# Reshaping a Nanobody Loop by Loop Against Ribonuclease VapC

The target was ribonuclease VapC from Planctomycetota, and the sequence shown may be only one domain of it. VapC proteins are best known as the toxin halves of bacterial toxin-antitoxin pairs. The binder was a nanobody, a single antibody domain of 116 residues that reaches its target mainly through three loops, CDR1, CDR2 and CDR3. Everything said here about structure or binding came out of a computer model; nothing was measured at the bench.

Target sequence: MNRLVIDASVLVKLFIEEVGSRSAALTVRKADALFAPDLLWPETGNILWKYCRRGELEAHEADAVLDEMLRMPIEIVEGQRLIRAAVKIATATDRTAYDCLYVAAAIEVDATLVTADERLCHALEGSPFAERVRPIGKK

Starting nanobody: EVQLVESGGGLVQAGGSLGLSCSASGLTVRDYAMGWYRQAPGKQREFVARILYLGTTNYADTVKGRFTISRDNAKNTVYLQMNSLKPEDTAVYYCSSSVDGEVDYWGQGTLVTVSS

Structure prediction before any mutation:
């Protein structure tokens, strides 16, 4: 049973070609279930806004990408279910509550967080949470 | 060795339709971003359409609503259905395969001529 939490970094790579897009796509294609905290959407929106601000994406293209993302079969986990655990993890690991909401979601739904953020993965090595996170990158 | 071989080009009247095929060997089309570009005489090669790893499609604004890219994984082939053709669509059409936004391989191209 391959249960994954994905973050905004992975979600964007599925629909906008960038470094890691193929690896993200192959990883997600193998999943039996996809999950994310509700934080996924504001973070994804901010990434798309940055693309538009840099002139790398037109507004109508960002809207079309959002349509596709919203059709993805991602089960959203509500932040109020996660926030106590996220703060405890953040305090224990000195990571932001934003990052730790994704880790808390992985624990809550018995899944693994896949992320493009290798620094988060390294920061959690040696903690009780190390097995809940892995990078999507190519070896 | 990776090879991308286009076929289906030809002469067609304005308003008509034409279907292009791209047969791949040495790679599995399902696992790559596959695309079509075109180059008219005296112009730069330009993006036409692509189909991403999970099947999402993107199109240049100039062809939206008229062209459709698709992929048949069993035949390892990518298609471009071109409808409502205009003389401005006249070009050599190239199949491409990409990883992470960078084209790795090009086909040799197939000529499409749209007459008035």
């Amino acid at each position: 049973m391959n249960r994954l939490v994905i973050d905004a970094s992975v979600l964007v790579k599925l629909f906008i070609e960038e470094v890691g897009s193929r690896s993200a796509a192959l990883t997600v294609r193998k999943a039996d279930a996809l999950f994310a905290p509700d934080l996924l959407w504001p973070e994804t929106g901010n990434i798309l806004w940055k693309y538009c601000r840099r002139g790398e994406l037109e507004a109508h293209e960002a809207d079309a990408v959002l349509d596709e993302m919203l059709r993805m079969p991602i089960e959203i986990v509500e932040g109020q279910r996660l926030i106590r655990a996220a703060v405890k993890i953040a305090t224990a690991t000195d990571r932001t509550a934003y990052d730790c909401l994704y880790v808390a979601a992985a624990i809550e739904v018995d899944a693994t967080l896949v992320t493009a953020d290798e620094r988060l993965c390294h920061a959690l090595e040696g903690s009780p949470f190390a097995e809940r996170v892995r990078p999507i990158g190519k070896k | 060795e990776v090879q991308l071989v286009e076929s289906g080009g030809g002469l067609v009247q304005a308003g008509g339709s034409l279907g292009l095929s791209c047969s791949a060997s040495g790679l599995t089309v399902r696992d790559y971003a596959m695309g079509w570009y075109r180059q008219a005489p005296g112009k730069q090669r330009e993006f036409v359409a692509r189909i991403l790893y999970l099947g999402t499609t993107n199109y240049a604004d100039t062809v939206k609503g008229r062209f459709t890219i698709s992929r048949d994984n069993a035949k390892n082939t990518v298609y471009l259905q071109m409808n409502s053709l205009k003389p401005e669509d006249t070009a050599v059409y190239y199949c491409s395969s990409s990883v992470d936004g960078e084209v790795d391989y090009w086909g040799q191209g197939t000529l499409v001529t749209v007459s008035s």

Residues are numbered sequentially along each chain, not by an antibody scheme.

In the starting model, the nanobody sat over two target helices and the short loop joining them. CDR1 lay near the target's Arg22 and Arg29. CDR2 filled the middle: the binder's Leu52, Tyr53, Leu54 and Thr56 covered a patch including the target's Leu14, Phe15, Glu17 and Ala25. CDR3 reached the joining loop, where the binder's Asp100 met the target's Glu17 through Arg22. This design was the first incumbent. Each variant below was compared with the incumbent of its moment.

## p.Asp100Tyr, in CDR3

The first swap replaced a small, negatively charged side chain with a large aromatic one. Asp100's side chain hydrogen-bonded to the backbone of the target's Gly20, Ser21 and Arg22, and the residue rested against Glu18, Val19 and Gly20. Its own backbone bonded to Glu17, although the two acidic side chains sat uncomfortably close.

Versus the incumbent, the p.Asp100Tyr variant was probably the weaker binder, by a wide margin, so the starting design stayed in place. The model could not place Tyr100 with confidence, so no new contacts can be described. A likely reason is that tyrosine is too bulky for a spot that held a compact aspartate.

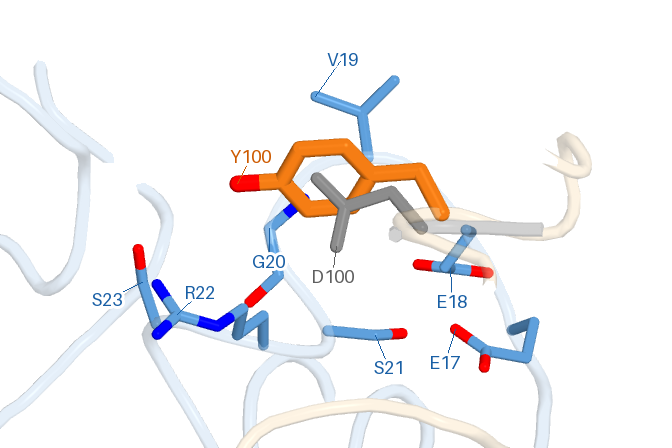
Close-up of p.Asp100Tyr laid onto the earlier design's pose, with the old side chain in gray, the new one in orange and target residues Glu17 to Ser23 in blue. Only one of the repeated predictions is pictured each time, with dashes for its possible hydrogen bonds; a bond that most other predictions lack is treated as absent in the text.

## p.Asp104Leu, in CDR3

This swap exchanged an acidic residue for a greasy one near the end of CDR3. Asp104 had no steady contact with the target.

Status of p.Asp104Leu: predicted affinity improved over the incumbent, and the variant became the new incumbent. Leu104 made no steady target contact either, and the binder's Tyr32 lost most of its touch on the target's Arg22. The contacts therefore don't explain the gain. An effect within the nanobody itself is possible, but nothing here shows one.

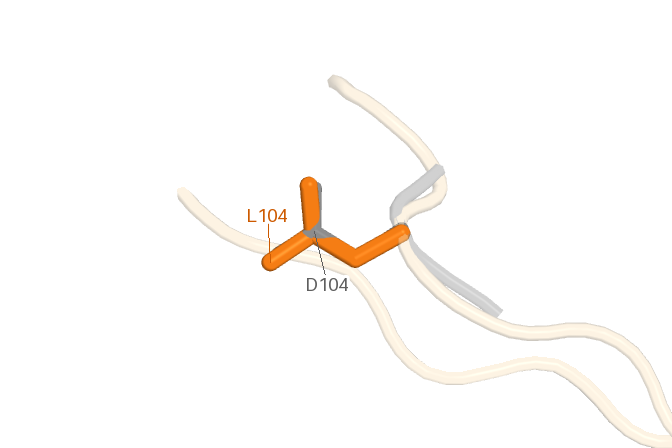
Close-up of p.Asp104Leu, with no target residue close enough to be drawn.

## p.Leu54Asn, in CDR2

Here a hydrophobic side chain gave way to a shorter, polar one. In the incumbent, Leu54 nestled against the target's Leu14, Ala25 and Arg29.

In the p.Leu54Asn variant, the bond with the target was predicted to be much weaker than in the incumbent, which was kept. Asn54 hydrogen-bonded to the backbone of Leu14 but lost the hydrophobic contacts. The probable reason is that one polar bond did not repay the loss of a greasy side chain from a largely greasy patch.

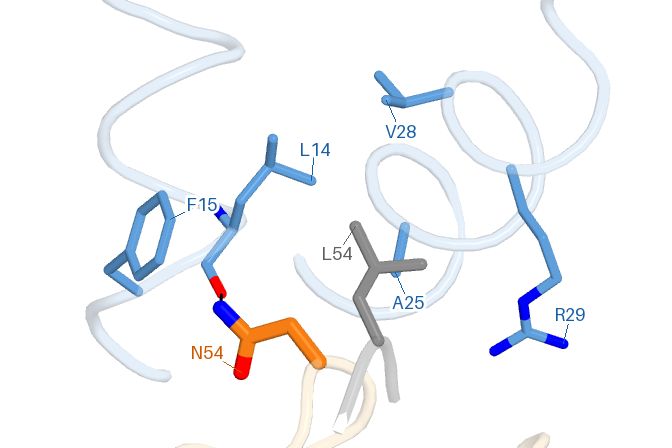
Close-up of p.Leu54Asn, with the target's Leu14, Phe15, Ala25, Val28 and Arg29.

## p.Tyr53Phe, in CDR2

This swap removed a single hydroxyl group and kept the aromatic ring. Tyr53 hydrogen-bonded to the target's Glu17 and lay against Glu17, Ser21, Arg22 and Ala25.

Entry note: the p.Tyr53Phe variant of this binder was predicted to bind the target far less tightly than the incumbent, which stayed unchanged. The model offered no trustworthy position for Phe53. Phenylalanine cannot make the side-chain hydrogen bond to Glu17, but without a reliable pose that loss can't be shown to account for the whole drop.

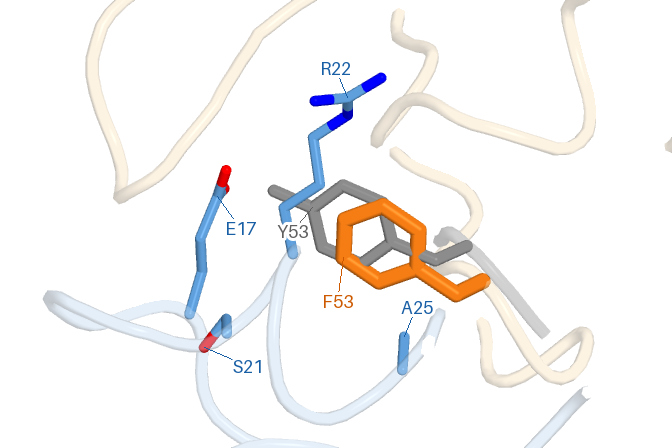
Close-up of p.Tyr53Phe, with the target's Glu17, Ser21, Arg22 and Ala25.

## p.Leu54Gln, in CDR2

Position 54 was tested again, this time with a longer polar side chain. The old Leu54 still touched the target's Leu14, Ala25 and Arg29.

Predicted affinity for the p.Leu54Gln variant went down sharply, and the incumbent held. Gln54 kept only the contact with Leu14, while the neighboring Leu52 of the binder let go of the target's Glu17. As with asparagine, the likely problem was polarity: glutamine's extra length did not restore the hydrophobic contacts.

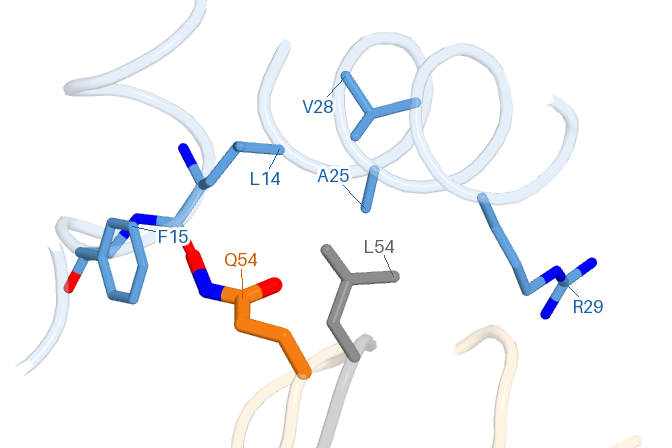
Close-up of p.Leu54Gln, with the target's Leu14, Phe15, Ala25, Val28 and Arg29.

## p.Tyr53Trp, in CDR2

The next swap put the largest aromatic side chain where Tyr53 had bonded to the target's Glu17 and covered Ser21, Arg22 and Ala25.

Versus the incumbent, the p.Tyr53Trp variant was probably the weaker binder, again by a large margin, and it was not carried forward. Trp53 had no confident placement. Its greater bulk may have been hard to fit, though the missing pose leaves that open.

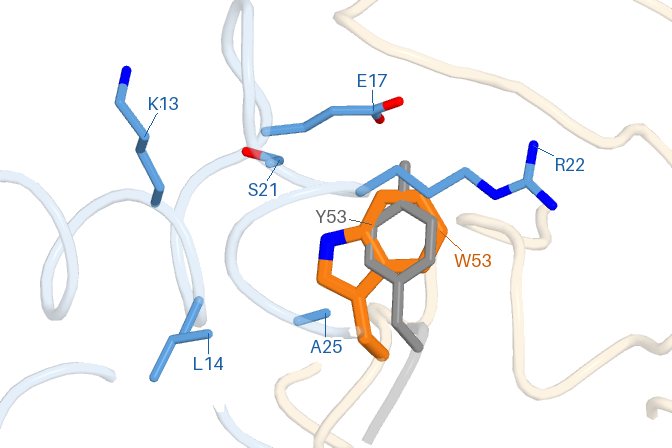
Close-up of p.Tyr53Trp, with target residues including Glu17, Ser21, Arg22 and Ala25.

## p.Asp100Asn, in CDR3

This swap kept the size of Asp100 nearly constant while removing its negative charge. Asp100 was still bonding to the backbone of the target's Gly20, Ser21 and Arg22, with Glu17 close by.

Status of p.Asp100Asn: predicted affinity was greatly diminished versus the incumbent, which remained in place. The model gave no dependable pose for Asn100. Because asparagine is so close to aspartate in size, the charge itself probably matters here, even with an acidic target residue nearby.

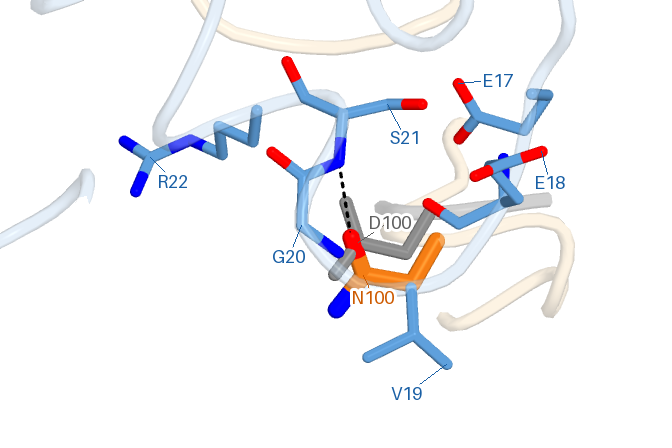
Close-up of p.Asp100Asn, with the target's Glu17, Glu18, Val19, Gly20, Ser21 and Arg22.

## p.Tyr32Glu, in CDR1

An aromatic residue was replaced by an acidic one facing a basic target residue. In the incumbent, Tyr32 only grazed the target's Arg22.

In the p.Tyr32Glu variant, the bond with the target was predicted to be much weaker than in the incumbent, which was retained. Glu32 did form a salt bridge with Arg22, while the binder's Leu54 lost its contact with Ala25. These changes don't explain so large a drop. They do show that an added salt bridge need not improve the predicted result.

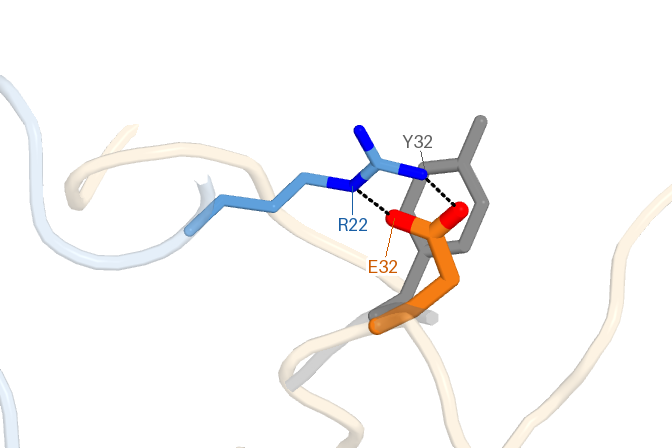
Close-up of p.Tyr32Glu, with the target's Arg22.

## p.Asn58Gln, in CDR2

This swap lengthened a side chain by one carbon and kept its amide group. Asn58 had no steady contact with the target.

Entry note: the p.Asn58Gln variant of this binder was predicted to bind the target more tightly than the incumbent, and it took over that role. Gln58 hydrogen-bonded to the backbone of the target's Phe15. In exchange, the backbone hydrogen bonds from the binder's Asp100 and Gly101 to Glu17 disappeared. The extra length probably let the amide reach a partner that asparagine had not.

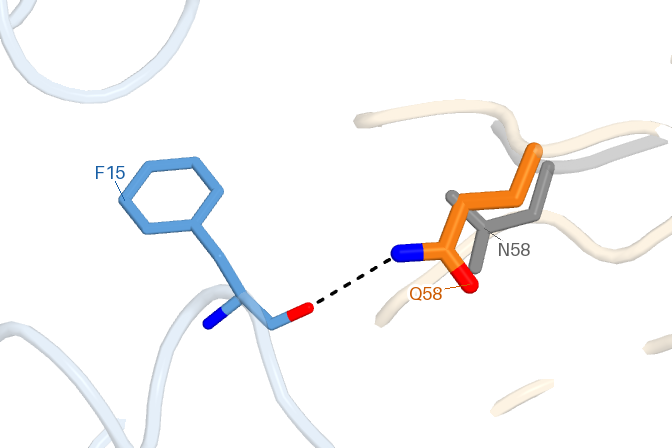
Close-up of p.Asn58Gln, with the target's Phe15.

## p.Tyr53Ile, in CDR2

Position 53 now received a smaller, branched hydrophobic residue. Tyr53 was still hydrogen-bonded to the target's Glu17 and touching Ser21, Arg22 and Ala25.

Predicted affinity for the p.Tyr53Ile variant went up, and it became the incumbent. Ile53 kept contact with Arg22 and Ala25 but gave up Glu17 and Ser21. The binder's Tyr32 regained its contact with Arg22, and Asp100 no longer sat so close to Glu17. Isoleucine may suit the spot because it is greasy without being a bulky ring. Since it also lacks the hydroxyl, losing that group cannot alone account for the phenylalanine result, although the two swaps were tested in different incumbents.

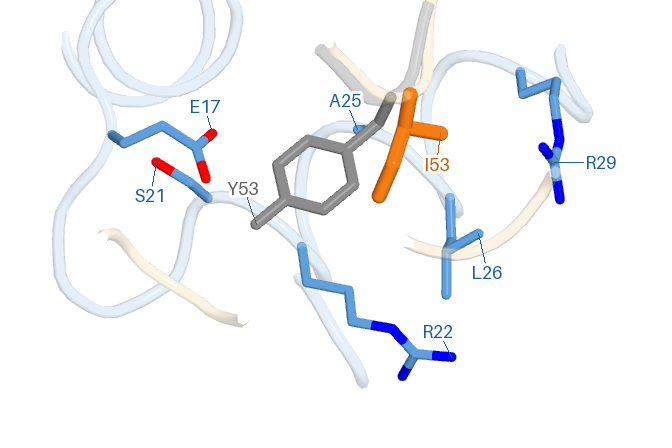
Close-up of p.Tyr53Ile, with target residues including Glu17, Ser21, Arg22 and Ala25.

## p.Arg30Val, in CDR1

This swap replaced a long, positively charged side chain with a short, neutral one. Arg30 lay along the target's Arg29, close to its like charge, and hydrogen-bonded to it through the binder's backbone.

Versus the incumbent, the p.Arg30Val variant was probably an equally good binder, so the incumbent stayed. Val30 kept the backbone bond but not the side-chain contact. Perhaps losing that contact was offset by relief from two positive charges sitting together.

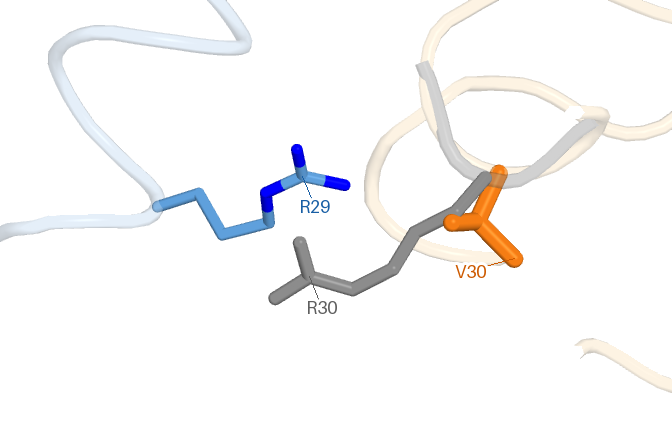
Close-up of p.Arg30Val, with the target's Arg29.

## p.Leu54Phe, in CDR2

Position 54 was now given a larger hydrophobic side chain. Leu54 was touching the target's Leu14 and Arg29.

Status of p.Leu54Phe: predicted affinity was greatly diminished versus the incumbent, which was kept. Phe54 touched more of the target, reaching Leu14, Ala25, Val28, Arg29 and Met72. But the binder's Thr56 lost Phe15 and Glu68, and Gln58 lost its bond to the Phe15 backbone. The larger ring probably disturbed its neighbors more than its own contacts repaid.

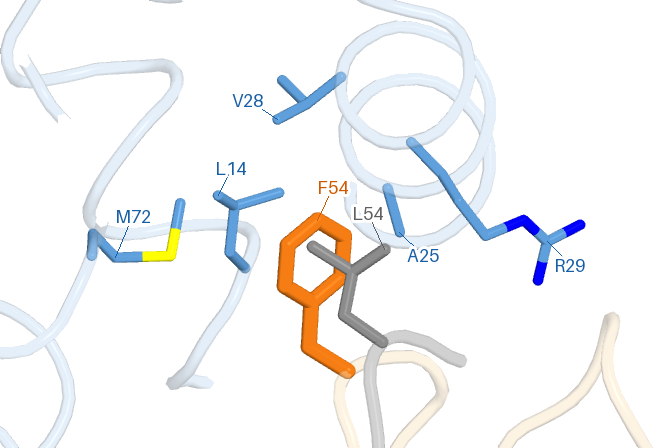
Close-up of p.Leu54Phe, with the target's Leu14, Ala25, Val28, Arg29 and Met72.

## p.Leu104Asp, in CDR3

This swap restored the original aspartate at position 104, now alongside Gln58 and Ile53. Leu104 had no steady target contact.

In the p.Leu104Asp variant, the bond with the target was predicted to be about as strong as in the incumbent, which kept its leucine. Asp104 made no steady contact either. The earlier advantage of leucine did not reappear in this background, and the contacts don't say why.

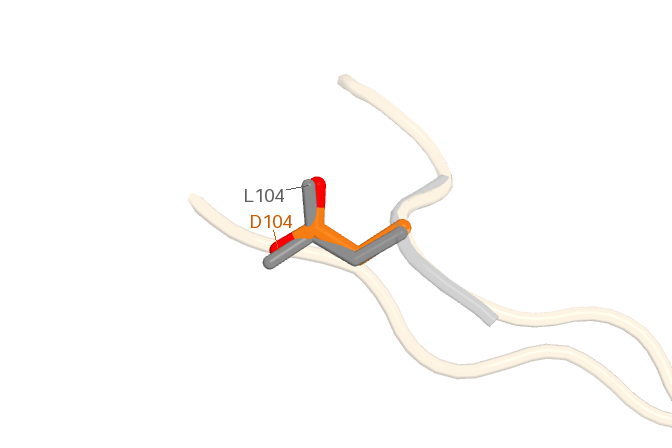
Close-up of p.Leu104Asp, with no target residue close enough to be drawn.

## p.Ile53Ser, in CDR2

A small polar residue was tried in place of Ile53, which lay against the target's Arg22 and Ala25.

Entry note: the p.Ile53Ser variant of this binder was predicted to bind the target far less tightly than the incumbent, which stayed. Ser53 had no confident pose. Serine is probably too small and polar to replace isoleucine's hydrophobic contact.

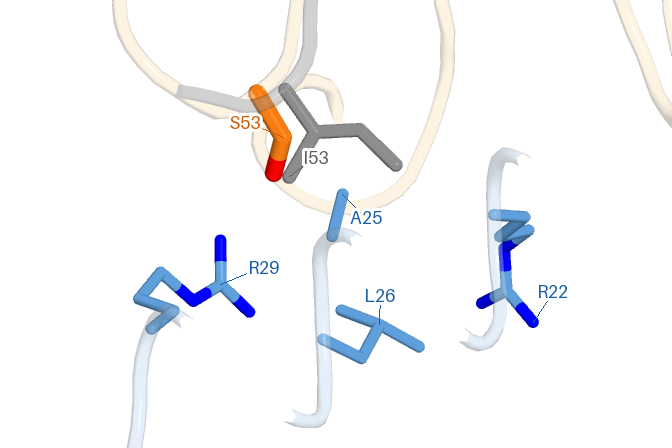
Close-up of p.Ile53Ser laid onto the earlier design's pose, with the target's Arg22, Ala25, Leu26 and Arg29.

## p.Arg30Gln, in CDR1

The last swap gave position 30 a neutral but still polar side chain. Arg30 was again lying beside the target's Arg29, with its backbone bonded there.

Predicted affinity for the p.Arg30Gln variant stayed about the same, so the incumbent kept its arginine. Gln30 held the backbone bond and lost the side-chain contact, just as valine had. The side chain here seems to matter little, probably for the same balance of lost contact and relieved charge.

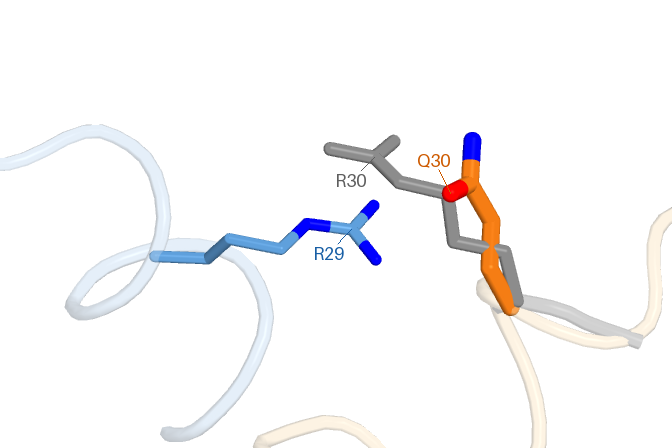
Close-up of p.Arg30Gln, with the target's Arg29.

## The final design

The best design overall was the incumbent carrying p.Tyr53Ile/p.Asn58Gln/p.Asp104Leu. It was predicted to bind far more strongly than the starting nanobody, and the model was confident of its interface.

Final nanobody: EVQLVESGGGLVQAGGSLGLSCSASGLTVRDYAMGWYRQAPGKQREFVARILILGTTQYADTVKGRFTISRDNAKNTVYLQMNSLKPEDTAVYYCSSSVDGEVLYWGQGTLVTVSS

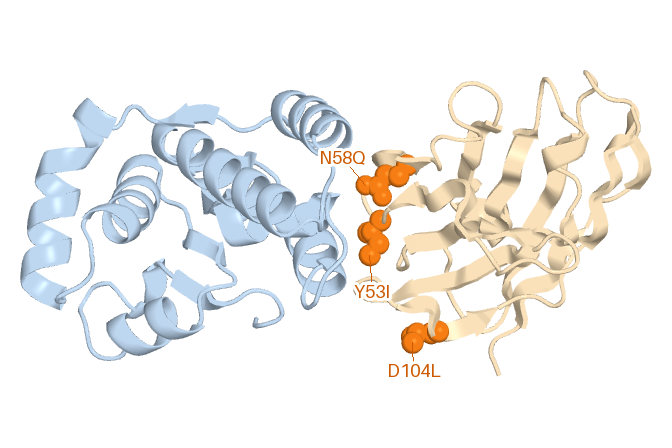
The whole final complex, with the target in pale blue, the binder in pale orange and the side chains that differ from the start as orange spheres.

## What this target wants from a binder

The predictions favored a hydrophobic CDR2 of carefully limited size. At position 54, facing the target's Leu14 and Arg29, leucine outdid two polar residues and a larger aromatic one. At position 53, against Arg22 and Ala25, isoleucine did best. Tyrosine was workable, while phenylalanine, tryptophan and serine fell far behind. At position 58, a glutamine long enough to reach the Phe15 backbone was favored over asparagine.

In CDR3, the predictions favored keeping aspartate at position 100, where it bonded to the backbone of Gly20, Ser21 and Arg22. Neither a neutral residue of similar size nor a bulky aromatic one could replace it. In CDR1, tyrosine was favored over glutamate at position 32, for reasons the contacts leave unclear.

Position 30 tolerated arginine, valine and glutamine alike, provided the backbone bond to Arg29 remained. Position 104 deserves caution: leucine helped once, but returning to aspartate later cost nothing noticeable. The binder's Asp31, Leu52, Thr56 and Val99 also touched the target but were never varied, so their importance remains untested.

What to avoid, on these predictions, is polar side chains at 53 or 54, oversized rings in the same stretch, and any trade that wins one new contact by disturbing its neighbors.